# Nanobody substitutions against a DUF6966 domain-containing protein

The target, a DUF6966 domain-containing protein from Gammaproteobacteria: MESKPDQLLHVIEEAAALMRSVGEDHWAGWLEKDARWIRASDFYGVQHFYSAFGGMGSITDLVIHPLNKHRVAESEISAVNDRLQYLLGRGYELAQEVRREEAGG

The starting binder, a 119-residue nanobody: QVQLVESGGGLVQAGGSLRLSCAASGITIKYLTMGWYRQAPGKERELVAGINTLYNRTYYADSVKGRFTISRDNAKNTVYLQMNSLKPEDTAVYYCAALFYGSREPDYWGQGTQVTVSS

This is the structural model for those sequences.
């Protein structure tokens, strides 16, 4: 059984790689920093990841599309966005769980 | 040519409801964030509500939470704002706006529709 922080790390790494593959460098860089912190057992990485979600224009609002300057073929737009939203959603849930465990003890 | 056309504004008594529509042409809203902004006389234009039209994810100003609902119909290329429990301070010109991801300001604006809430 893999720990929640390790599960979160793998999700973050996969999301960052997908983002890099389509030219989404801003959020990929954000996630790569989080991955480095979490790999080093620094809880700040979980908090920093969690802080990316929420308002308009946040990572929650990210849409991979050529209009948004991404390198993605027309035929791949739906699949890439579906996969990314799955990974980010899973990451958000894992981050909530890790944060609750840290706060509650 | 991109056009955003608002409709549904008017005069309503406090406590009443209105539904605004924003029909878009010349651009598909599916991959954009759409927003409703408002501007009262002598005040700056402010964000009221936003929606990521692909994921149906919504955002609201604190002043309208629980009273206003933004929604979209991608097949009709249209965004809506349901405004309930209206107050005199909601009186303003309401503008529909379209934002590409990463833009700090809306990329396109509608011409606006007047909403007036009488006490």
């Amino acid at each position: 059984m893999e720990s929640k922080p390790d599960q979160l790390l793998h999700v973050i790494e996969e999301a960052a790689a997908l983002m890099r593959s389509v030219g989404e460098d801003h959020w990929a860089g954000w996630l790569e920093k989080d991955a480095r912190w979490i790999r080093a057992s620094d809880f700040y990485g979980v908090q920093h990841f969690y802080s990316a979600f929420g308002g308009m224009g946040s990572i929650t609002d990210l849409v991979i599309h050529p209009l948004n300057k991404h390198r993605v073929a027309e035929s791949e737009i739906s699949a890439v966005n579906d996969r990314l939203q799955y990974l980010l959603g899973r990451g958000y849930e894992l981050a909530q769980e890790v944060r609750r465990e840290e706060a509650g003890g | 040519q991109v056009q955003l056309v608002e409709s549904g504004g008017g005069l309503v008594q406090a406590g009443g409801s209105l539904r605004l529509s924003c029909a878009a042409s010349g651009i598909t809203i599916k991959y954009l964030t759409m927003g409703w902004y408002r501007q009262a006389p002598g005040k700056e234009r402010e964000l009221v509500a936003g929606i990521n039209t692909l994921y149906n994810r919504t955002y609201y100003a604190d002043s309208v939470k629980g009273r206003f609902t933004i929604s979209r119909d991608n097949a009709k290329n249209t965004v809506y704002l349901q405004m309930n429990s209206l107050k005199p301070e909601d009186t303003a010109v309401y503008y529909c706006a379209a934002l590409f991801y990463g833009s700090r300001e809306p990329d396109y604006w509608g011409q606006g529709t007047q909403v007036t809430v009488s006490s």

The site spans the target's loop residues Gly55 to Gly57, Leu62, Val63, His65 and Leu67 to Lys69, along with helical Thr60, Asp61, Asn81 and Gln85. The nanobody meets it with all three binding loops (CDR1, CDR2 and CDR3) and framework Leu47. Numbering is sequential along each chain, without an antibody scheme.

However plausible they look, all structures and binding effects here are computed predictions, with nothing measured. Each round alters the baseline, the best nanobody so far.

## Round 1: Tyr31 to Phe

With phenylalanine in place of Tyr31 in CDR1, predicted affinity falls. The tyrosine rests against the target's Val63, His65 and Ile77. Phenylalanine lacks only the hydroxyl, yet the variant cannot be placed reliably, and the old contacts do not explain why.

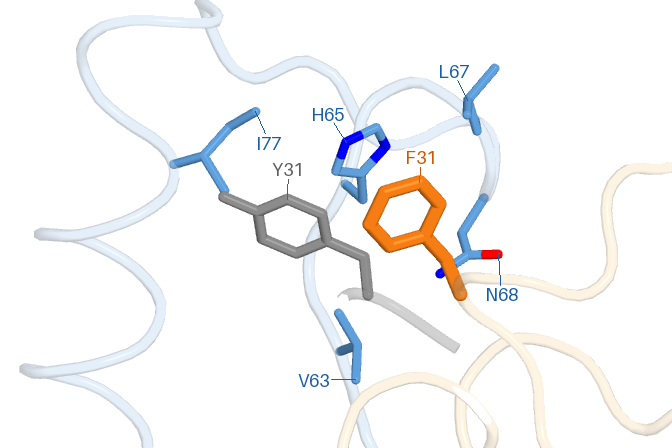
Tyr31 to Phe near Val63, His65 and Ile77, with the old side chain gray, the new one orange and target residues blue. Throughout, dashed lines are the polar contacts of just the one model drawn; the discussion ignores those that don't recur across predictions.

## Round 2: Tyr55 to Gly

Glycine in place of Tyr55 in CDR2 is predicted to be strongly deleterious. The tyrosine lies against the target's Gln85 and hydrogen-bonds to the Asn81 backbone. Glycine has no side chain for either job and may loosen the loop. No dependable pose emerges.

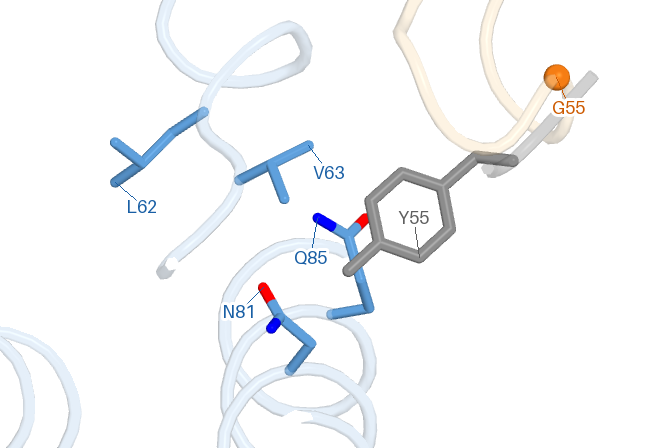
Tyr55 to Gly, with the target's Asn81 and Gln85.

## Round 3: Asn52 to Ile, Arg57 to Gln, Tyr59 to Arg

Isoleucine in place of Asn52, glutamine in place of Arg57 and arginine in place of Tyr59 give what is expected to be a much weaker binder. The original CDR2 trio hydrogen-bonds to the target's Thr60, Asp61 and Gln85. Disrupting that network probably accounts for the uncertain pose, though no single substitution can be blamed.

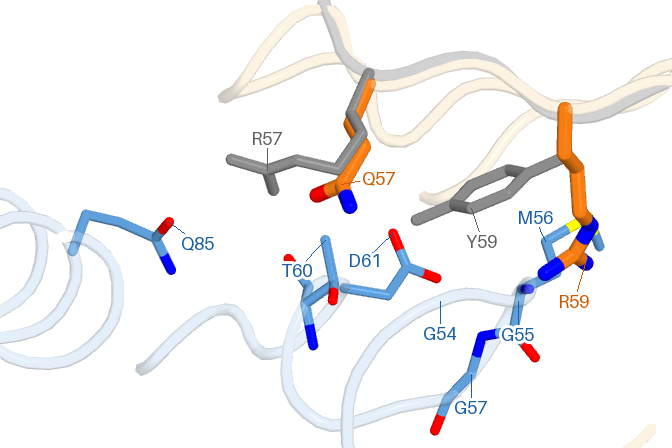
Tyr59 to Arg and Arg57 to Gln, laid onto the earlier pose near the target's Met56, Thr60, Asp61 and Gln85.

## Round 4: Thr33 to Asn

Asparagine in place of Thr33 in CDR1 is inferior by the score. Threonine touches the target's Met56 and hydrogen-bonds to Asp61. The variant's placement is unclear, but a more polar amide may be a poor neighbour for methionine.

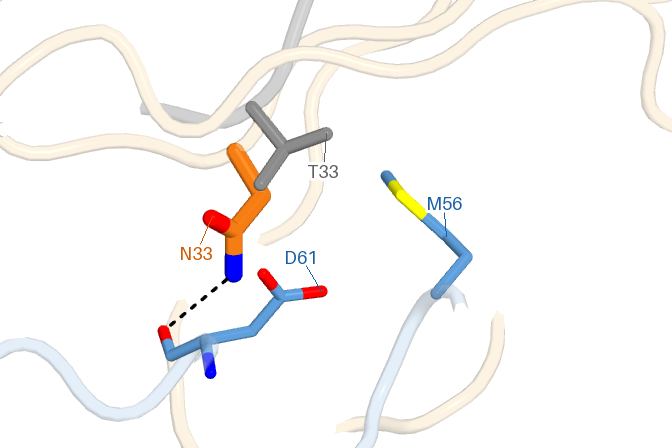
Thr33 to Asn, beside the target's Met56 and Asp61.

## Round 5: Tyr31 to Met, Thr33 to Met, Tyr55 to Ser

Predicted affinity drops with methionine in place of both Tyr31 and Thr33 and serine in place of Tyr55. The pose shifts: Met31 meets the target's Leu67, Met33 lies against Met56 and Asp61, and Ser55 holds no lasting contact. Hydrogen bonds from the binder's Asn52 to Asp61 and Tyr101 to Asn68 are lost, and new contacts elsewhere apparently fail to compensate.

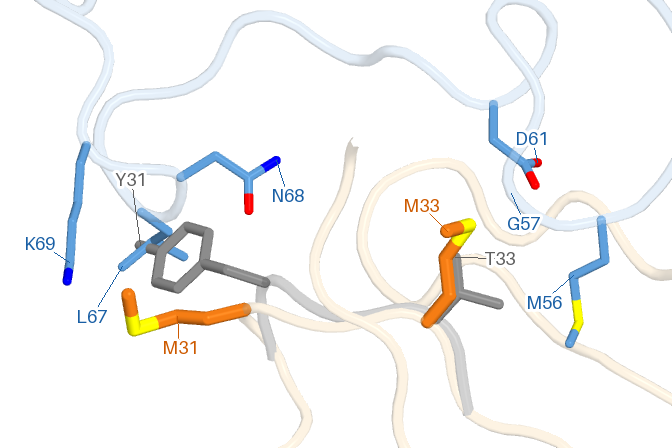
Tyr31 to Met and Thr33 to Met near the target's Met56, Asp61 and Leu67, with the old binder laid onto the new pose.

## Round 6: Tyr101 to Phe

Phenylalanine in place of Tyr101 in CDR3 is predicted to be deleterious. The tyrosine touches the target's Asn68 and hydrogen-bonds to it through its own backbone. Phenylalanine could in principle do both, so these contacts do not explain why the pose becomes unreliable.

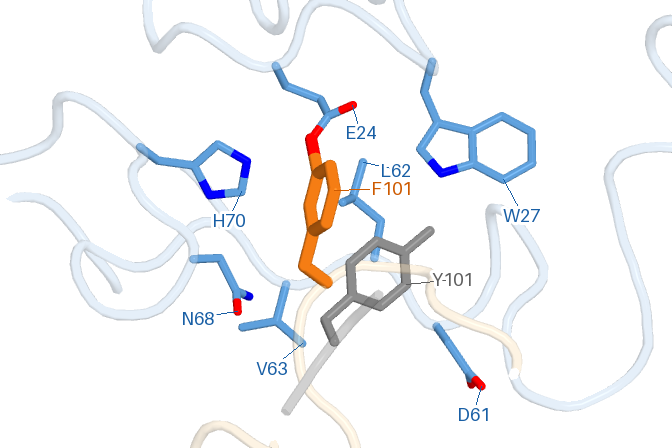
Tyr101 to Phe, with the target's Leu62, Val63 and Asn68.

## Round 7: Tyr55 to Met

A nanobody with methionine in place of Tyr55 is expected to be a weaker binder. It has no trustworthy pose. Methionine offers bulk, but neither the flat ring that covers the target's Gln85 nor a hydroxyl for the Asn81 backbone.

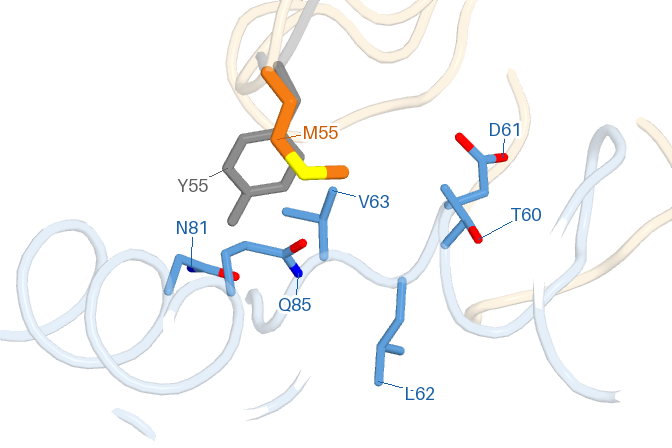
Tyr55 to Met, near the target's Asn81 and Gln85.

## Round 8: Tyr101 to Ser

With serine in place of Tyr101, predicted affinity rises, and this becomes the baseline. Serine keeps both the backbone hydrogen bond and the packing with the target's Asn68, so the ring seems dispensable. A small polar residue may simply fit better. The gain comes despite the binder's Tyr31 leaving Ile77 and its Leu54 leaving Asn81.

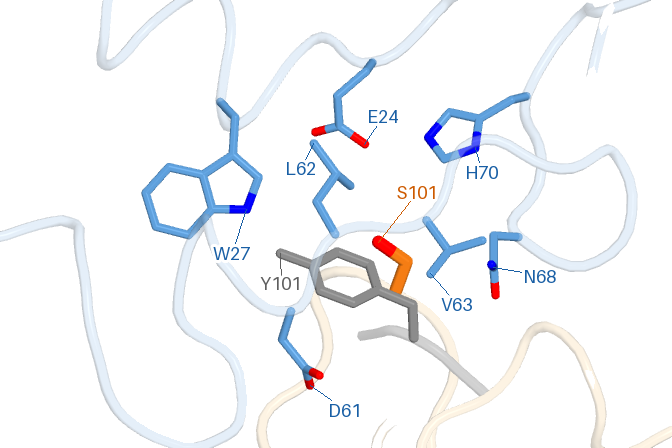
Tyr101 to Ser, with the target's Asp61, Leu62, Val63 and Asn68.

## Round 9: Asn56 to Gly, Leu99 to Arg, Ser103 to Gly

Glycine in place of both Asn56 and Ser103, with arginine in place of Leu99, scores as inferior. Positions 56 and 103 have no steady partner before or after. In CDR3, Leu99 sits against the target's Met56, which arginine only grazes. Losing that hydrophobic contact is a plausible cause, though the glycines may also loosen their loops.

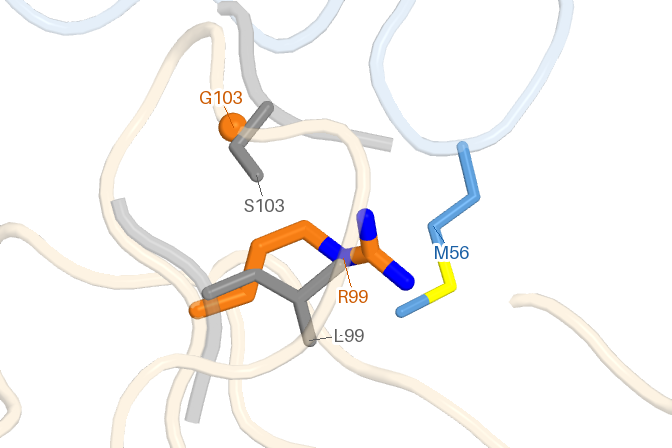
Leu99 to Arg and Ser103 to Gly, with the target's Met56.

## Round 10: Tyr59 to Met

Methionine in place of Tyr59 lowers predicted affinity. It preserves the packing on the target's Gly55 and Met56 but gives up both the packing and the hydrogen bond with Asp61. Although the binder's Thr33 now leans on Asp61, the result suggests that tyrosine's reach to this acidic residue matters.

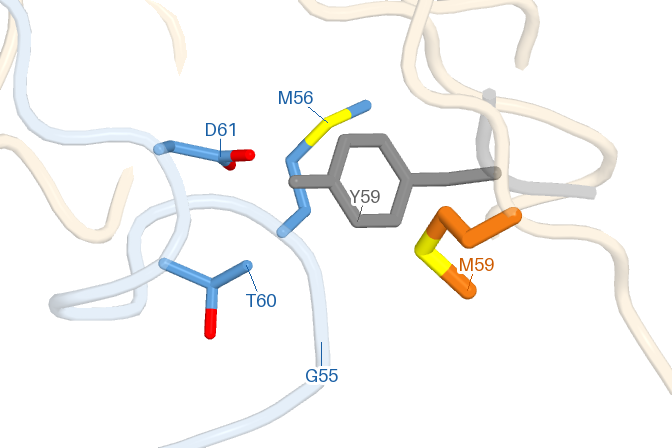
Tyr59 to Met, with the target's Gly55, Met56 and Asp61.

## Round 11: Ser101 to Ile

Isoleucine in place of Ser101 is expected to make a far weaker binder. It touches the target's Leu62 and Asn68 but loses the backbone hydrogen bond to Asn68, perhaps because its branched side chain displaces the loop. New contacts, including a salt bridge from the binder's Arg57 to Asp61, do not rescue it.

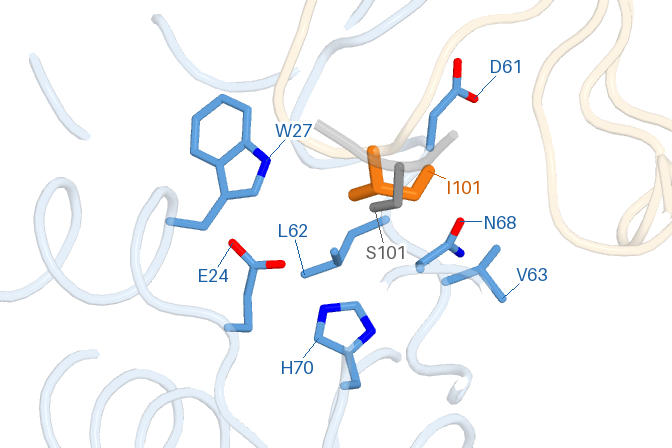
Ser101 to Ile, near the target's Leu62 and Asn68.

## Round 12: Tyr55 to Phe

Predicted affinity falls with phenylalanine in place of Tyr55. In this baseline the tyrosine rests on the target's Val63 and Gln85, while phenylalanine rests on Thr60 and Gln85. The hydroxyl may help position the ring, although it shows no hydrogen bond to the target here.

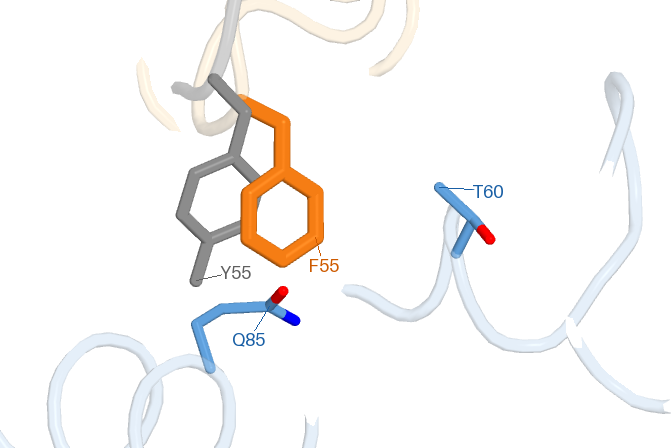
Tyr55 to Phe near the target's Thr60 and Gln85, with the old binder laid onto the new pose.

## Round 13: Thr33 to Leu

Leucine in place of Thr33 is predicted to be beneficial and is carried forward. It gives up threonine's hydrogen bond to the target's Asp61 and packs against both Met56 and Asp61. Nonpolar filling seems worth more here than that bond, which fits the poorer result with asparagine.

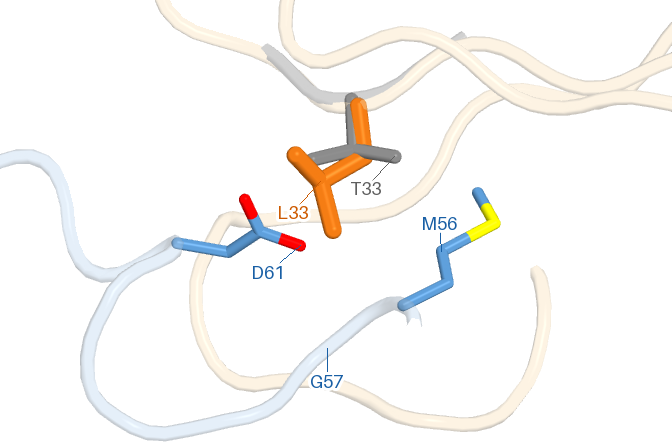
Thr33 to Leu, beside the target's Met56 and Asp61.

## Round 14: Tyr31 to Phe, Thr53 to Val, Phe100 to Leu

Phenylalanine in place of Tyr31, valine in place of Thr53 and leucine in place of Phe100 are together superior by the score, giving a new baseline. Phe31 retains the contacts with the target's Val63 and His65 and a backbone hydrogen bond to Asn68. Val53 has no steady partner, and Leu100 only brushes Leu67, Asn68 and Lys69.

The binder's Asn52 now also packs against Asp61, and Ser101 hydrogen-bonds to that residue's backbone, suggesting a closer fit. No one substitution earns the credit, and Phe31 alone was unfavorable in the starting design.

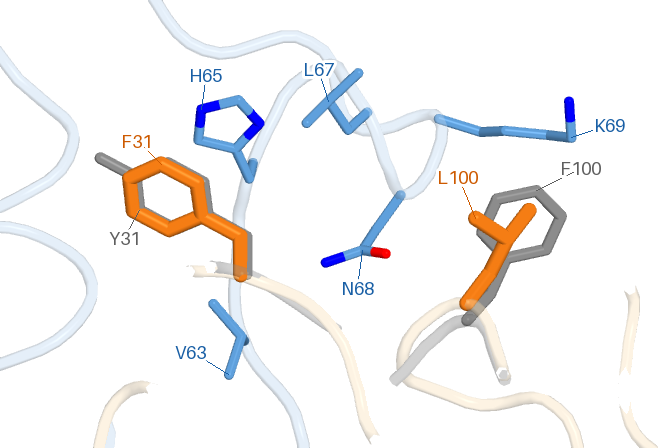
Tyr31 to Phe and Phe100 to Leu, with the target's Val63, His65, Leu67, Asn68 and Lys69.

## Round 15: Phe31 to Arg, Tyr55 to His, Arg57 to His

With arginine in place of Phe31 and histidine in place of both Tyr55 and Arg57, predicted affinity falls steeply. The variant has no settled pose. Arginine brings charge to the target's Val63 and His65, while the shorter, mostly neutral histidine is unlikely to preserve Arg57's salt bridge with Asp61. Any of the three substitutions could contribute.

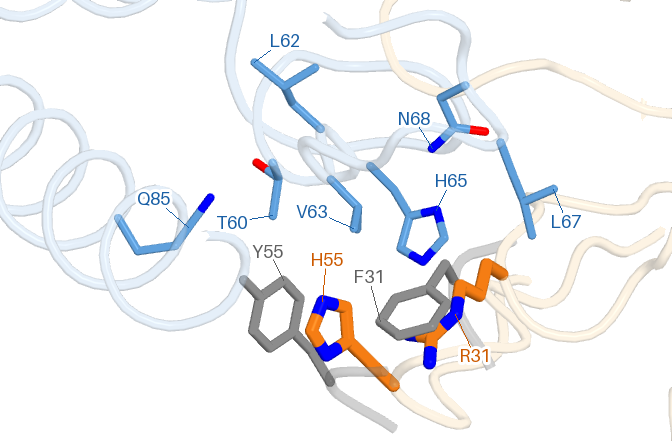
Phe31 to Arg and Tyr55 to His, near the target's Val63, His65 and Gln85.

## Round 16: Leu33 to Phe, Ile51 to Leu, Leu99 to Ile

Phenylalanine in place of Leu33, leucine in place of Ile51 and isoleucine in place of Leu99 are predicted to be highly deleterious. Phe33 keeps the target's Met56 but loses Asp61, and positions 51 and 99 slip off Met56. The binder's Ser101 also loses its hydrogen bonds to the Asp61 and Val63 backbones. All three residues remain hydrophobic, so shape seems to matter.

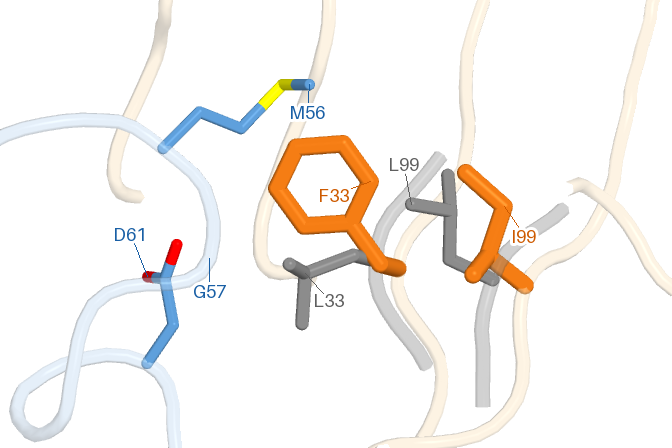
Leu33 to Phe and Leu99 to Ile, around the target's Met56 and Asp61.

## Round 17: Asn52 to His, Arg57 to Phe, Tyr59 to Ile

Histidine in place of Asn52, phenylalanine in place of Arg57 and isoleucine in place of Tyr59 prove far inferior by the score. All three original residues make polar contacts with the target's Asp61, which the phenylalanine and isoleucine side chains cannot supply. As in round 3, replacing this trio leaves the binding mode unresolved.

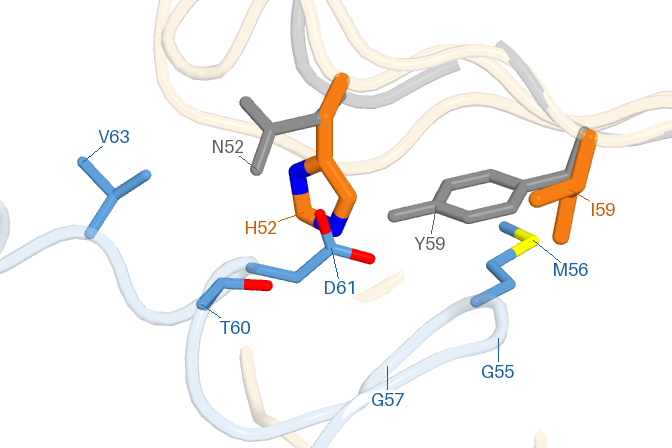
Asn52 to His and Tyr59 to Ile, laid onto the earlier pose near the target's Met56, Thr60 and Asp61.

## Round 18: Asn52 to Ser

Serine in place of Asn52 sharply lowers predicted affinity. Asparagine hydrogen-bonds to both the backbone and side chain of the target's Asp61, whereas serine hardly reaches it. This lone substitution suggests that the amide's length and bonding geometry are central, and extra packing by the binder's Tyr55 and Arg57 does not compensate.

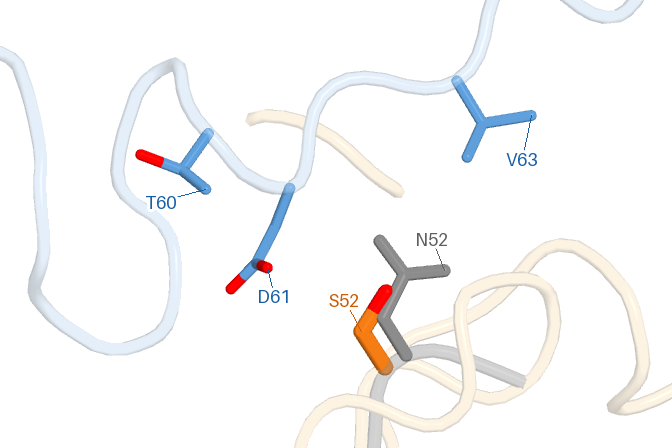
Asn52 to Ser, with the target's Thr60, Asp61 and Val63.

## Round 19: Leu54 to Val, Leu99 to Phe, Leu100 to Gly

Valine in place of Leu54, phenylalanine in place of Leu99 and glycine in place of Leu100 yield a binder expected to be much weaker. Val54 still meets the target's Val63 and Phe99 still meets Met56, while Gly100 loses a faint contact. The cost may be indirect: despite some new contacts, the binder's Phe31 leaves Val63, Asn52 stops packing on Asp61, and Ser101 loses its bond to the Asp61 backbone.

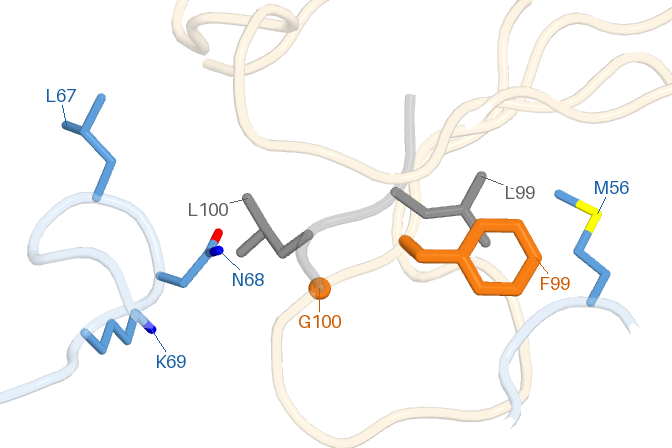
Leu99 to Phe and Leu100 to Gly, with the target's Met56, Leu67, Asn68 and Lys69.

## The final design

The best design comes from round 14 and carries Phe31, Leu33, Val53, Leu100 and Ser101. It is far superior to the start by the score, and its interface is predicted with confidence.

Its sequence: QVQLVESGGGLVQAGGSLRLSCAASGITIKFLLMGWYRQAPGKERELVAGINVLYNRTYYADSVKGRFTISRDNAKNTVYLQMNSLKPEDTAVYYCAALLSGSREPDYWGQGTQVTVSS

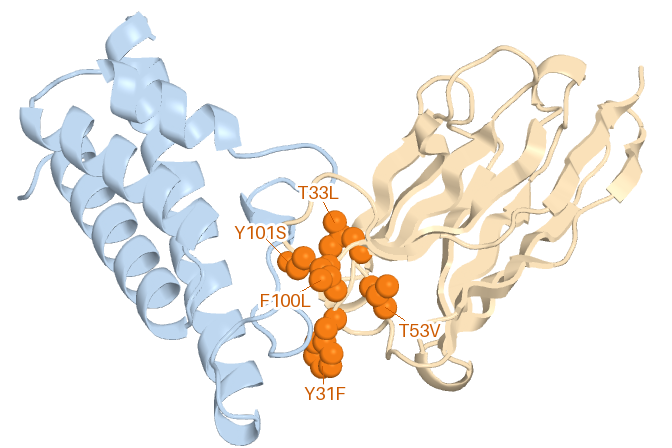
The final complex, with the target pale blue, the binder pale orange and the side chains that differ from the start as orange spheres.

## What this target wants from a binder

The predictions favor polar partners around the target's Asp61: the amide of Asn52, the hydroxyl of Tyr59 and the positive charge of Arg57, though Arg57 was never changed alone. Around the target's Met56 they favor well-fitted nonpolar side chains, supplied by Leu33, Leu47 and Leu99.

At binder position 101, small, polar serine is preferred, hydrogen-bonding to the target's Asp61 and Val63 backbones and, through its own backbone, to Asn68. The binder's Phe31 and Leu54 cover Val63, and tyrosine remains the best residue tried at position 55, against Gln85.

The predictions argue against shortening Asn52, removing Tyr55's ring or hydroxyl, stripping polar groups from around Asp61, or placing a bulky hydrophobic residue at position 101. They also counsel care in reshaping the leucines around Met56, although that evidence comes only from combined substitutions.